Side-chain swaps in a minibinder against Gp157

The target, Gp157: MNVKCIRFLSAENIVADLVEETDDYITIRDAIVAMPIEDGSKVGFAPFAPLQDPNESELTIPKSMVMYITKVAPNLEEQYNSMFQRIVAPNKKIIV

The starting 90-residue binder: SELSMAEKMFRFAFSLAVDYDEEDSEIFEEALEIMKRPDVQISIFMEIDLDNNTKFTLTVKRPDGRELLKIKLDDKNGELDAEFFEEDEQ

Predicted structure:
Amino acid sequence: MNVKCIRFLSAENIVADLVEETDDYITIRDAIVAMPIEDGSKVGFAPFAPLQDPNESELTIPKSMVMYITKVAPNLEEQYNSMFQRIVAPNKKIIV
Amino acid sequence: SELSMAEKMFRFAFSLAVDYDEEDSEIFEEALEIMKRPDVQISIFMEIDLDNNTKFTLTVKRPDGRELLKIKLDDKNGELDAEFFEEDEQ
Repeated sequence: MNVKCIRFLSAENIVADLVEETDDYITIRDAIVAMPIEDGSKVGFAPFAPLQDPNESELTIPKSMVMYITKVAPNLEEQYNSMFQRIVAPNKKIIV
Repeated sequence: SELSMAEKMFRFAFSLAVDYDEEDSEIFEEALEIMKRPDVQISIFMEIDLDNNTKFTLTVKRPDGRELLKIKLDDKNGELDAEFFEEDEQ
């Protein structure tokens, strides 16, 4: 996974897996909107494309819509990875 | 795979707030079935604070705006509030 923070000209702040970047477009996967709340003490999250077909997780975005692409904060990257990776989280009880 | 973005976020928040027993597993699976319906409107919102505590809100509605499901999860307190509404076509 290549997790990035992407800001679109429509002013959304997106956290997504950057799958492909060409001169003309980017392809992202599992895109969520990230919103600072309470002076940045909390971050709110919602799906960027909530009506997308579940079997189609990728979006192709013209670069003309992209203001910038930057590294995501390490703590936020860790949370994103926990949401969308298949790695087992140790916060669940395992009952034999 | 077969889970939507909203379903993945729900699974994540559920696993943080709730220990999986048989009753909780049934709530999760029933909610997931409702979320997978082709004509529903799904609204979700997740908050993560500086201590990595998660709050999650899920609402699923019919196209006419009538609610089918409301779920609130609170990781910090280990709380699940699930409301399933009957589909009795009123």

The site has two parts. The binder's first strand pairs with the target's backbone at Val43 and Phe45, while its first helix lies against target Pro47, Ser82, Met83 and Phe84. Salt bridges join binder Lys8 to target Asp30 and binder Glu47 to target Lys42. Nothing here was measured; all structures and outcomes are computed predictions. Every swap is in the binder.

Step 1 makes Ser1Asn and Ser15Thr, at serines that graze target Asn55 and Asn91 respectively. Predicted binding is about as strong as in the starting design, which remains the running best. Thr15 brushes target Ile95 instead, and both positions stay peripheral.

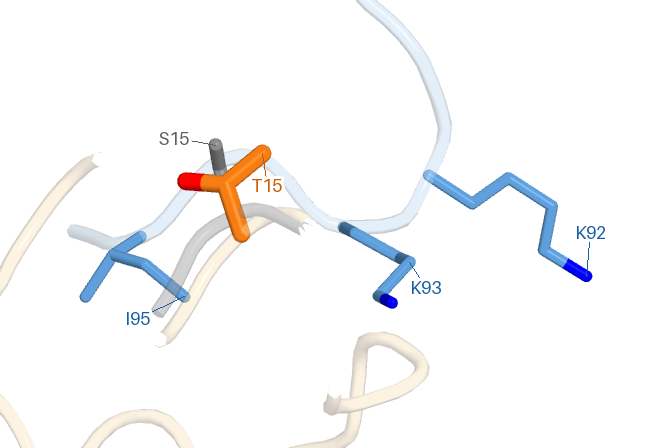
Ser15Thr near target Lys92, Lys93 and Ile95, with the old side chain gray, the new one orange and target residues blue. The close-ups each come from a single predicted structure, whose polar contacts are dashed; the text counts only contacts that most of the models share.

Step 2 pairs Glu2Ala, near target Pro54 and Asn55, with Phe45Gln, replacing a ring that covers target Met35, Ile37, Gly44 and Phe45. The variant shows no real change in computed affinity. Gln45 loses those contacts while Ala2 settles against its two target neighbors, so either the ring is dispensable or the effects cancel.

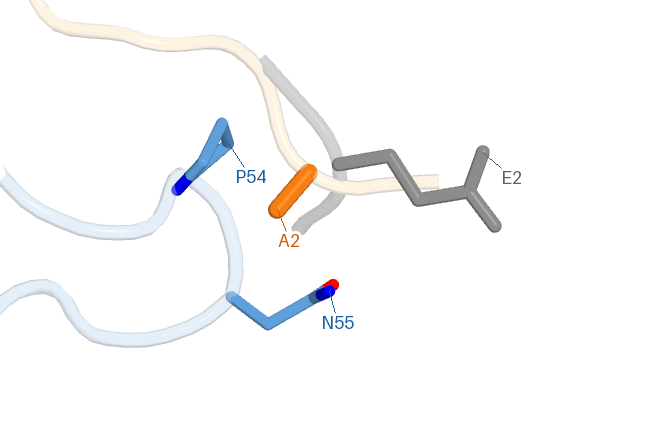
Glu2Ala beside target Pro54 and Asn55.

Step 3 combines Glu2Pro with Met5Val, where the methionine touches target Asp30, Ala31, Ile32, Pro47 and Phe84. Predicted binding improves greatly, and this becomes the running best. Val5 keeps target Asp30, Pro47 and Phe84, and Pro2 only grazes target Asn55. The contacts do not explain the gain; valine may fit more easily, or proline may steady the start of the chain.

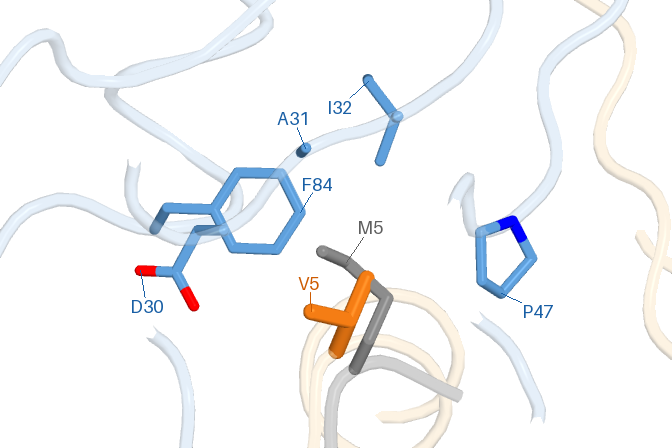
Met5Val among target Asp30, Ala31, Ile32, Pro47 and Phe84.

Step 4 makes Leu3Ser, Lys8Phe, Ile48Trp and Asp49Trp. Leu3 is peripheral, Lys8 bridges to target Asp30, Ile48 meets target Phe45 and Gln79, and Asp49 meets target Lys42. The modelled association is far weaker than in the running best. Trp48 adds contact with target Leu76 and a hydrogen bond to Gln79, but the Asp30 bridge and position 49's contact with Lys42 vanish. Lost charge pairing or excess bulk may be responsible.

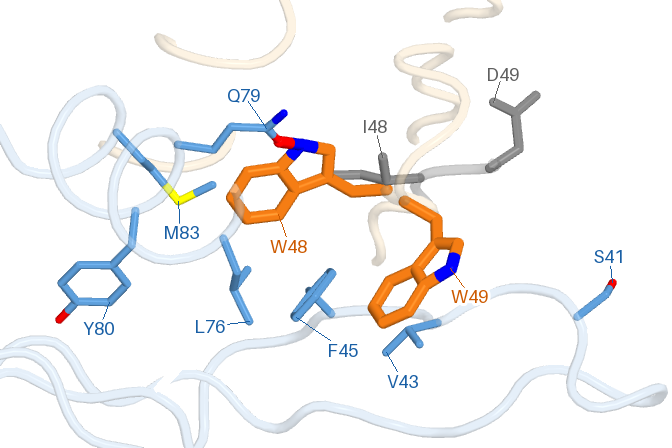
Ile48Trp and Asp49Trp with target Ser41, Phe45, Leu76 and Gln79.

Step 5 brings Phe45Glu and Leu50Arg; the ring rests on target Met35 and Gly44, the leucine on target Ser41. The result is a loss in predicted affinity. Glu45 finds no stable partner, and Arg50 keeps only its backbone hydrogen bond. Since glutamine was tolerated at position 45, the new charges or the lost leucine packing are plausible causes.

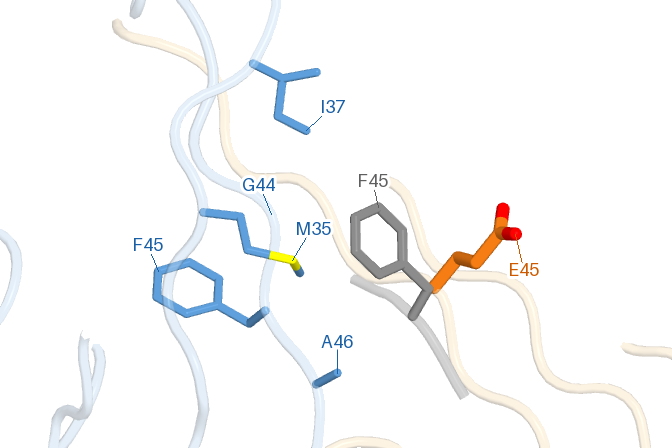
Phe45Glu near target Met35, Ile37 and Gly44.

Step 6 makes Ala6Lys, Ile44Val, Glu47Asn and Ile48Val. The first two sit by target Pro47, Glu47 meets target Ile37 and Lys42, and Ile48 bonds to the backbone of target Val43. Computed binding deteriorates sharply. The strand slips by two residues, with binder positions 44 and 46 taking over the backbone bonds of 46 and 48. The shorter side chains may fail to hold the original register.

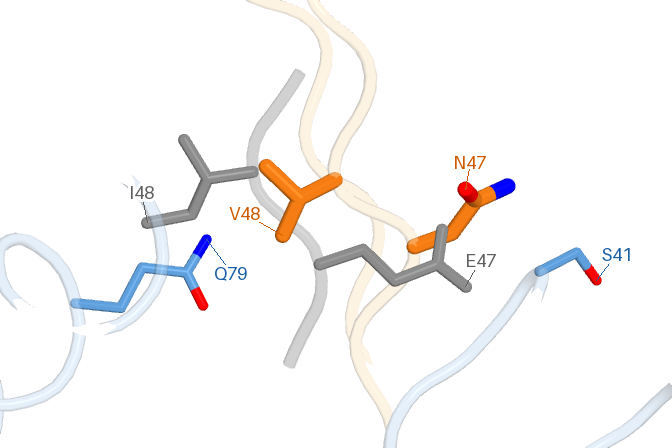
Ile48Val and Glu47Asn near target Ser41 and Gln79, with the old binder laid onto the new pose.

Step 7 joins the outlying Leu3Met and Ser25Arg to Ile44Pro and Met46Leu, whose old side chains touch target Pro47 and Met83 respectively. The variant is expected to bind about as strongly as the running best and is set aside. Both contacts survive and Leu46 adds packing against target Phe45, suggesting that these nonpolar replacements fill much the same roles.

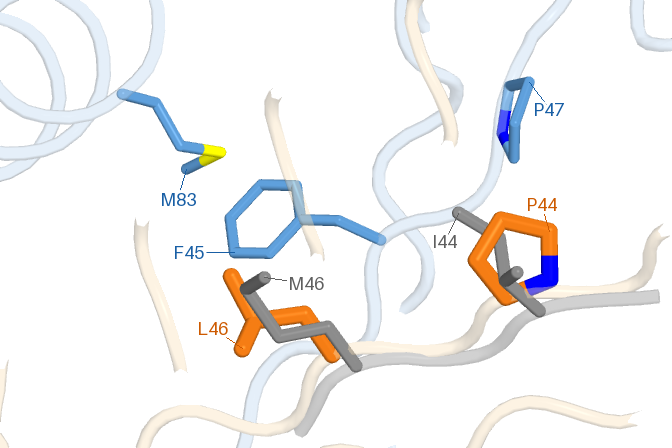
Met46Leu and Ile44Pro against target Phe45, Pro47 and Met83.

Step 8 makes Pro2Leu, near target Asn55, and Lys8Val, where the lysine reaches target Asp30 and Phe84. Predicted affinity falls. Leu2 loses touch with the target, while Val8 lies against target Met83 and Phe84 but cannot form a salt bridge. Losing either the bridge or the proline could account for this.

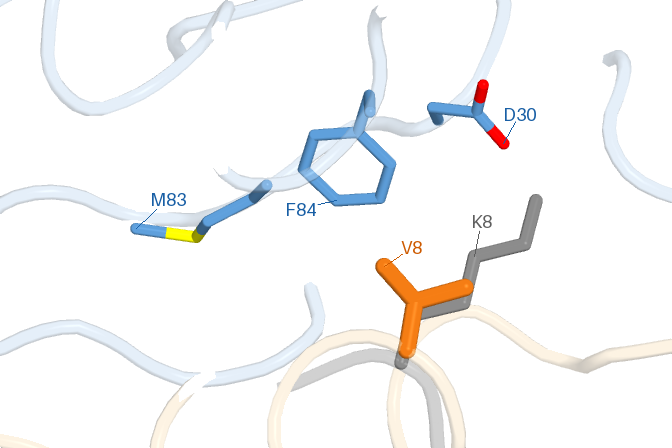
Lys8Val with target Asp30, Met83 and Phe84.

Step 9 makes Met46His and Glu47Asp, altering the partners of target Met83 and Lys42. Modelled binding deteriorates greatly. His46 keeps its backbone bond but leaves target Met83, and Asp47 loses the salt bridge. Histidine is probably too polar for this patch, and aspartate may be too short.

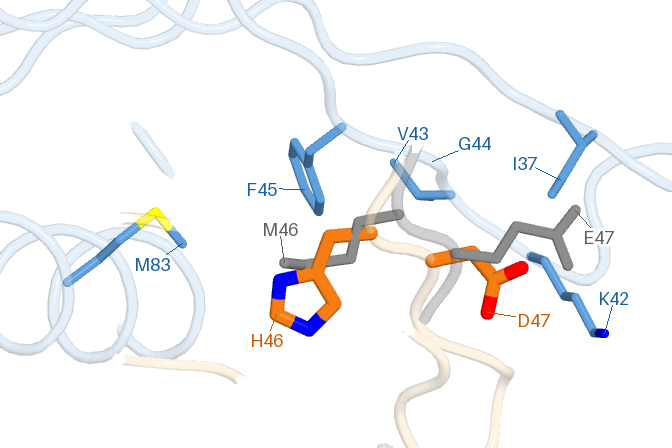
Met46His and Glu47Asp with target Ile37, Lys42, Phe45 and Met83.

Step 10 combines Phe12Met, at a ring resting on target Ser82 and Met83, with Phe45Met, Glu47Arg and Ile48Ser along the paired strand. Predicted binding is far weaker than in the running best. Both methionines keep the old contacts, but Arg47 cannot bridge to target Lys42, Ser48 gives up target Phe45, and binder Leu50 detaches from target Ser41. Charge reversal and lost nonpolar packing are likely contributors.

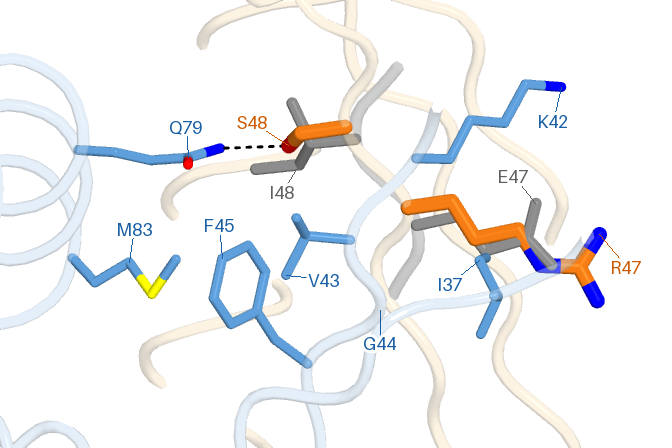
Ile48Ser and Glu47Arg with target Ile37, Lys42, Phe45 and Gln79.

Step 11 makes Phe45Tyr, over target Met35 and Gly44, and Ile48Met, against target Phe45 and Gln79. Computed affinity is essentially unchanged, and neither swap is kept. Both new side chains preserve those contacts, probably because their chemistry is similar. Binder Glu47 loses its salt bridge, so that bridge alone may not be essential.

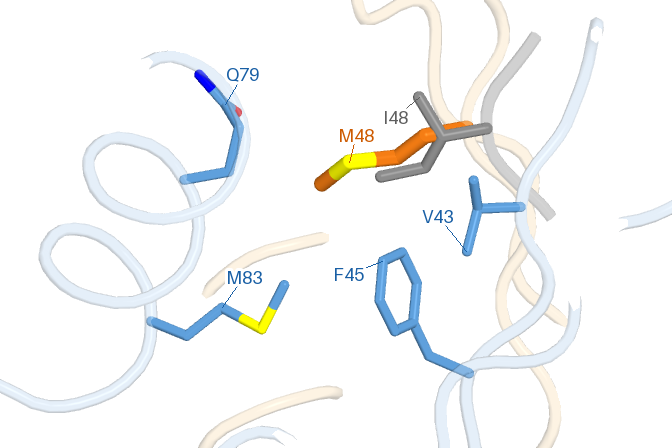
Ile48Met with target Val43, Phe45, Gln79 and Met83.

Step 12 makes Val5Ile, Ile44Lys, Met46Trp and Ile48Lys, at residues that together cover target Phe45, Pro47, Met83 and Phe84. Predicted binding deteriorates severely. The binder can no longer be placed reliably, so its contacts cannot be read. Two charges and a bulky ring may be more than this nonpolar surface accepts.

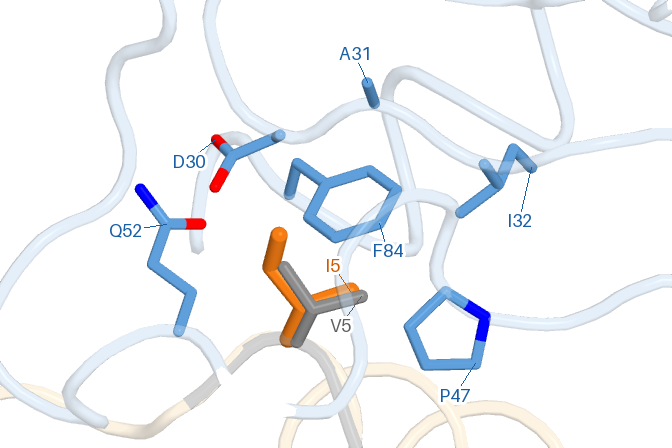
Val5Ile with target Asp30, Ile32, Pro47 and Phe84.

Step 13 makes Phe12Leu, facing target Ser82 and Met83, and Leu50Phe, facing target Ser41. The modelled association is weaker than in the running best. Leu12 keeps the same neighbors, while Phe50 retains only its backbone bond. The cost may lie in the missing ring at 12 or the lost packing at 50.

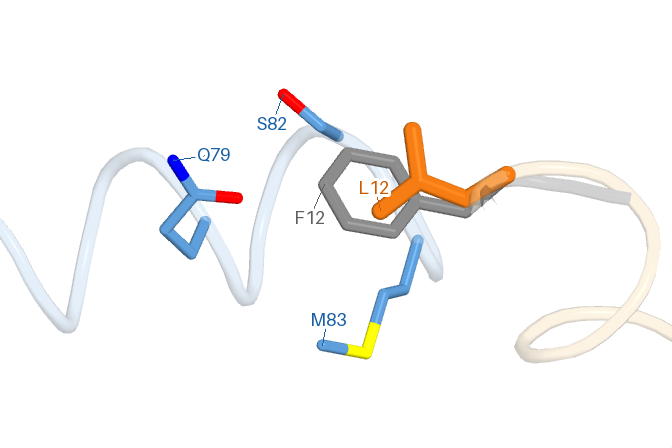
Phe12Leu beside target Gln79, Ser82 and Met83.

Step 14 makes Asp21Ser, Ile44Pro, Met46Leu and Lys55Glu. Asp21 has no stable contact, Ile44 and Met46 touch target Pro47 and Met83, and Lys55 sits near the similarly charged target Lys42. The variant gains predicted affinity and becomes the running best. Pro44 and Leu46 behave as in step 7, and Glu55 lightly touches target Lys42. Because step 7 was neutral, relief of charge repulsion is the likeliest reason, though no variant isolates it.

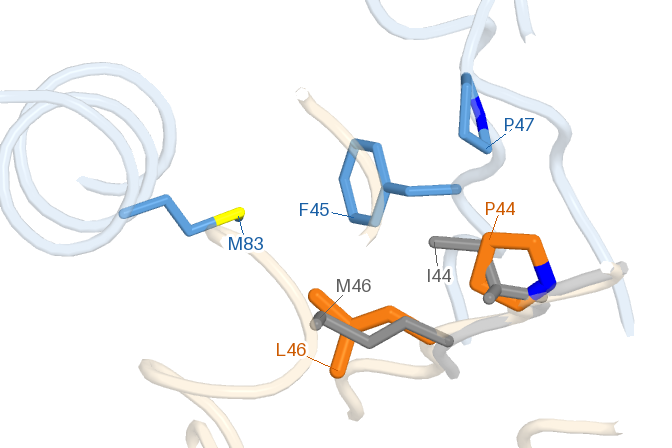
Met46Leu and Ile44Pro with target Phe45, Pro47 and Met83.

Step 15 makes Lys36Arg and Arg66Glu, at residues without lasting target contact. Computed binding remains comparable, and the running best stands. Neither new side chain engages the target, which probably explains the indifference.

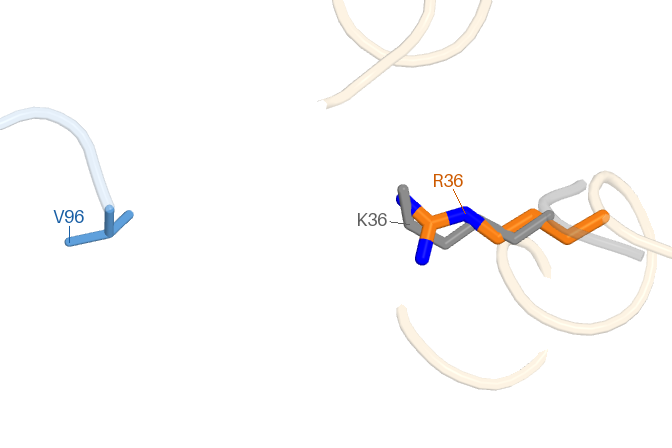
Lys36Arg with target Val96.

Step 16 makes Lys8Leu, Phe12Gln, Asp19Gln and Phe28Met. Lys8 and Phe12 hold their original helix contacts, Asp19 grazes target Lys93, and Phe28 is off the interface. Predicted binding is weaker than in the running best. Gln12 keeps its neighbors and Gln19 reaches target Ile95, but Leu8 loses the bridge to target Asp30. That loss and the missing ring at 12 are both plausible causes.

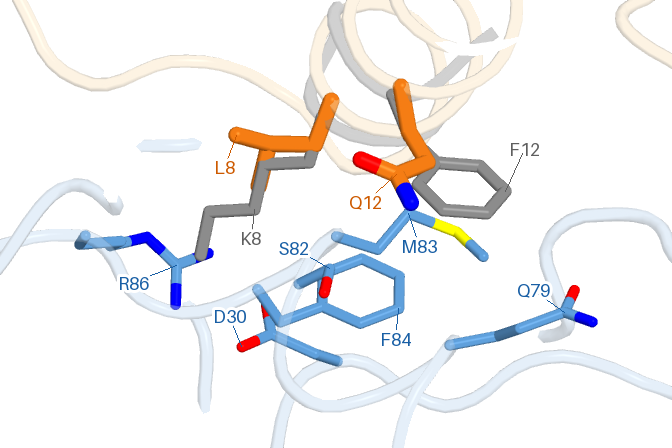
Lys8Leu and Phe12Gln with target Asp30, Ser82, Met83 and Phe84.

Step 17 makes Glu30Arg and Lys70Arg, both off the interface. Modelled affinity shows no clear change, and neither is kept. The arginines also stay clear of the target, presumably why even a charge reversal is tolerated.

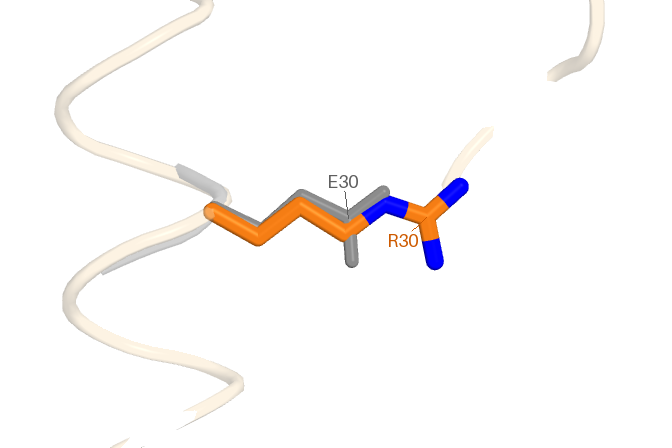
Glu30Arg, with no target residue close enough to draw.

Step 18 combines Phe12Tyr, on target Ser82 and Met83, with Tyr20Phe, Ser25Ile and Asp39Asn, all outside the interface. Predicted binding deteriorates. Tyr12 keeps its contacts, but binder Pro2 loses its packing with target Pro54 and binder Asn52 its hydrogen bond to target Asn75. The added hydroxyl may nudge the binder, although the other swaps could act through the fold.

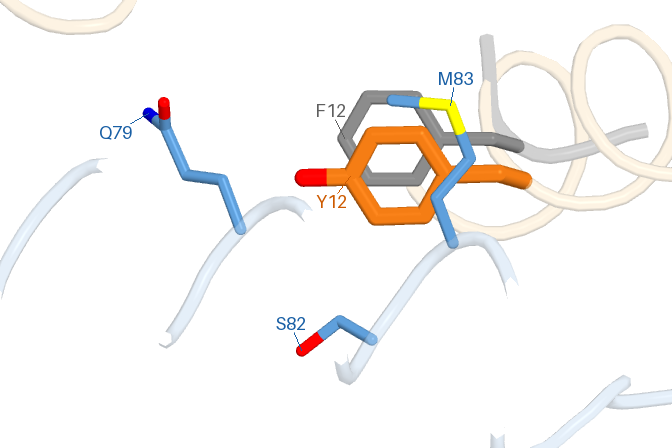
Phe12Tyr beside target Gln79, Ser82 and Met83.

The overall best design comes from step 14 and is predicted to bind far better than the start. It carries Glu2Pro, Met5Val, Asp21Ser, Ile44Pro, Met46Leu and Lys55Glu.

Its sequence: SPLSVAEKMFRFAFSLAVDYSEEDSEIFEEALEIMKRPDVQISPFLEIDLDNNTEFTLTVKRPDGRELLKIKLDDKNGELDAEFFEEDEQ

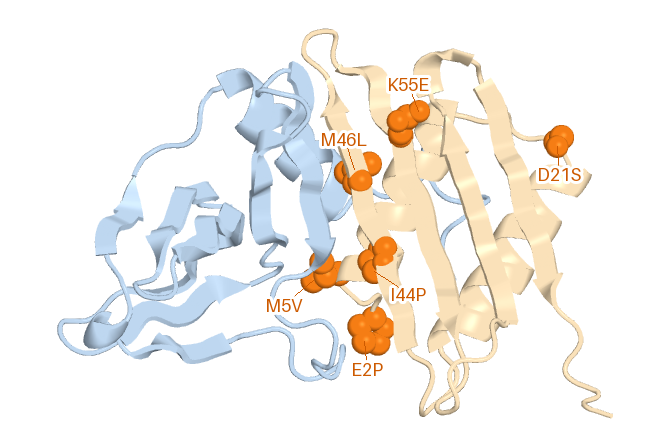
The final complex, with the target pale blue, the binder pale orange and the side chains that differ from the start as orange spheres.

Against Gp157, the predictions favor a binder strand held in register by backbone bonds from positions 46 and 48 to target Phe45 and Val43. Both positions suit medium-sized nonpolar side chains: leucine or methionine at 46, isoleucine or methionine at 48. Binder position 44 accepts proline or isoleucine, 45 tolerates tyrosine or glutamine in place of phenylalanine, and 50 fares best as leucine. Around target Lys42, the favored binder residues are acidic: Glu47, Asp49 and Glu55.

In and before the binder's first helix, the predictions favor Pro2 together with a compact Val5, Lys8 to pair with target Asp30, and Phe12 against target Ser82 and Met83. Because swaps always came in groups, each preference is an inference. The patterns to avoid are positive charge near target Lys42, loss of the binder's Lys8 or Phe12, and small, polar or very bulky side chains at binder positions 46 and 48.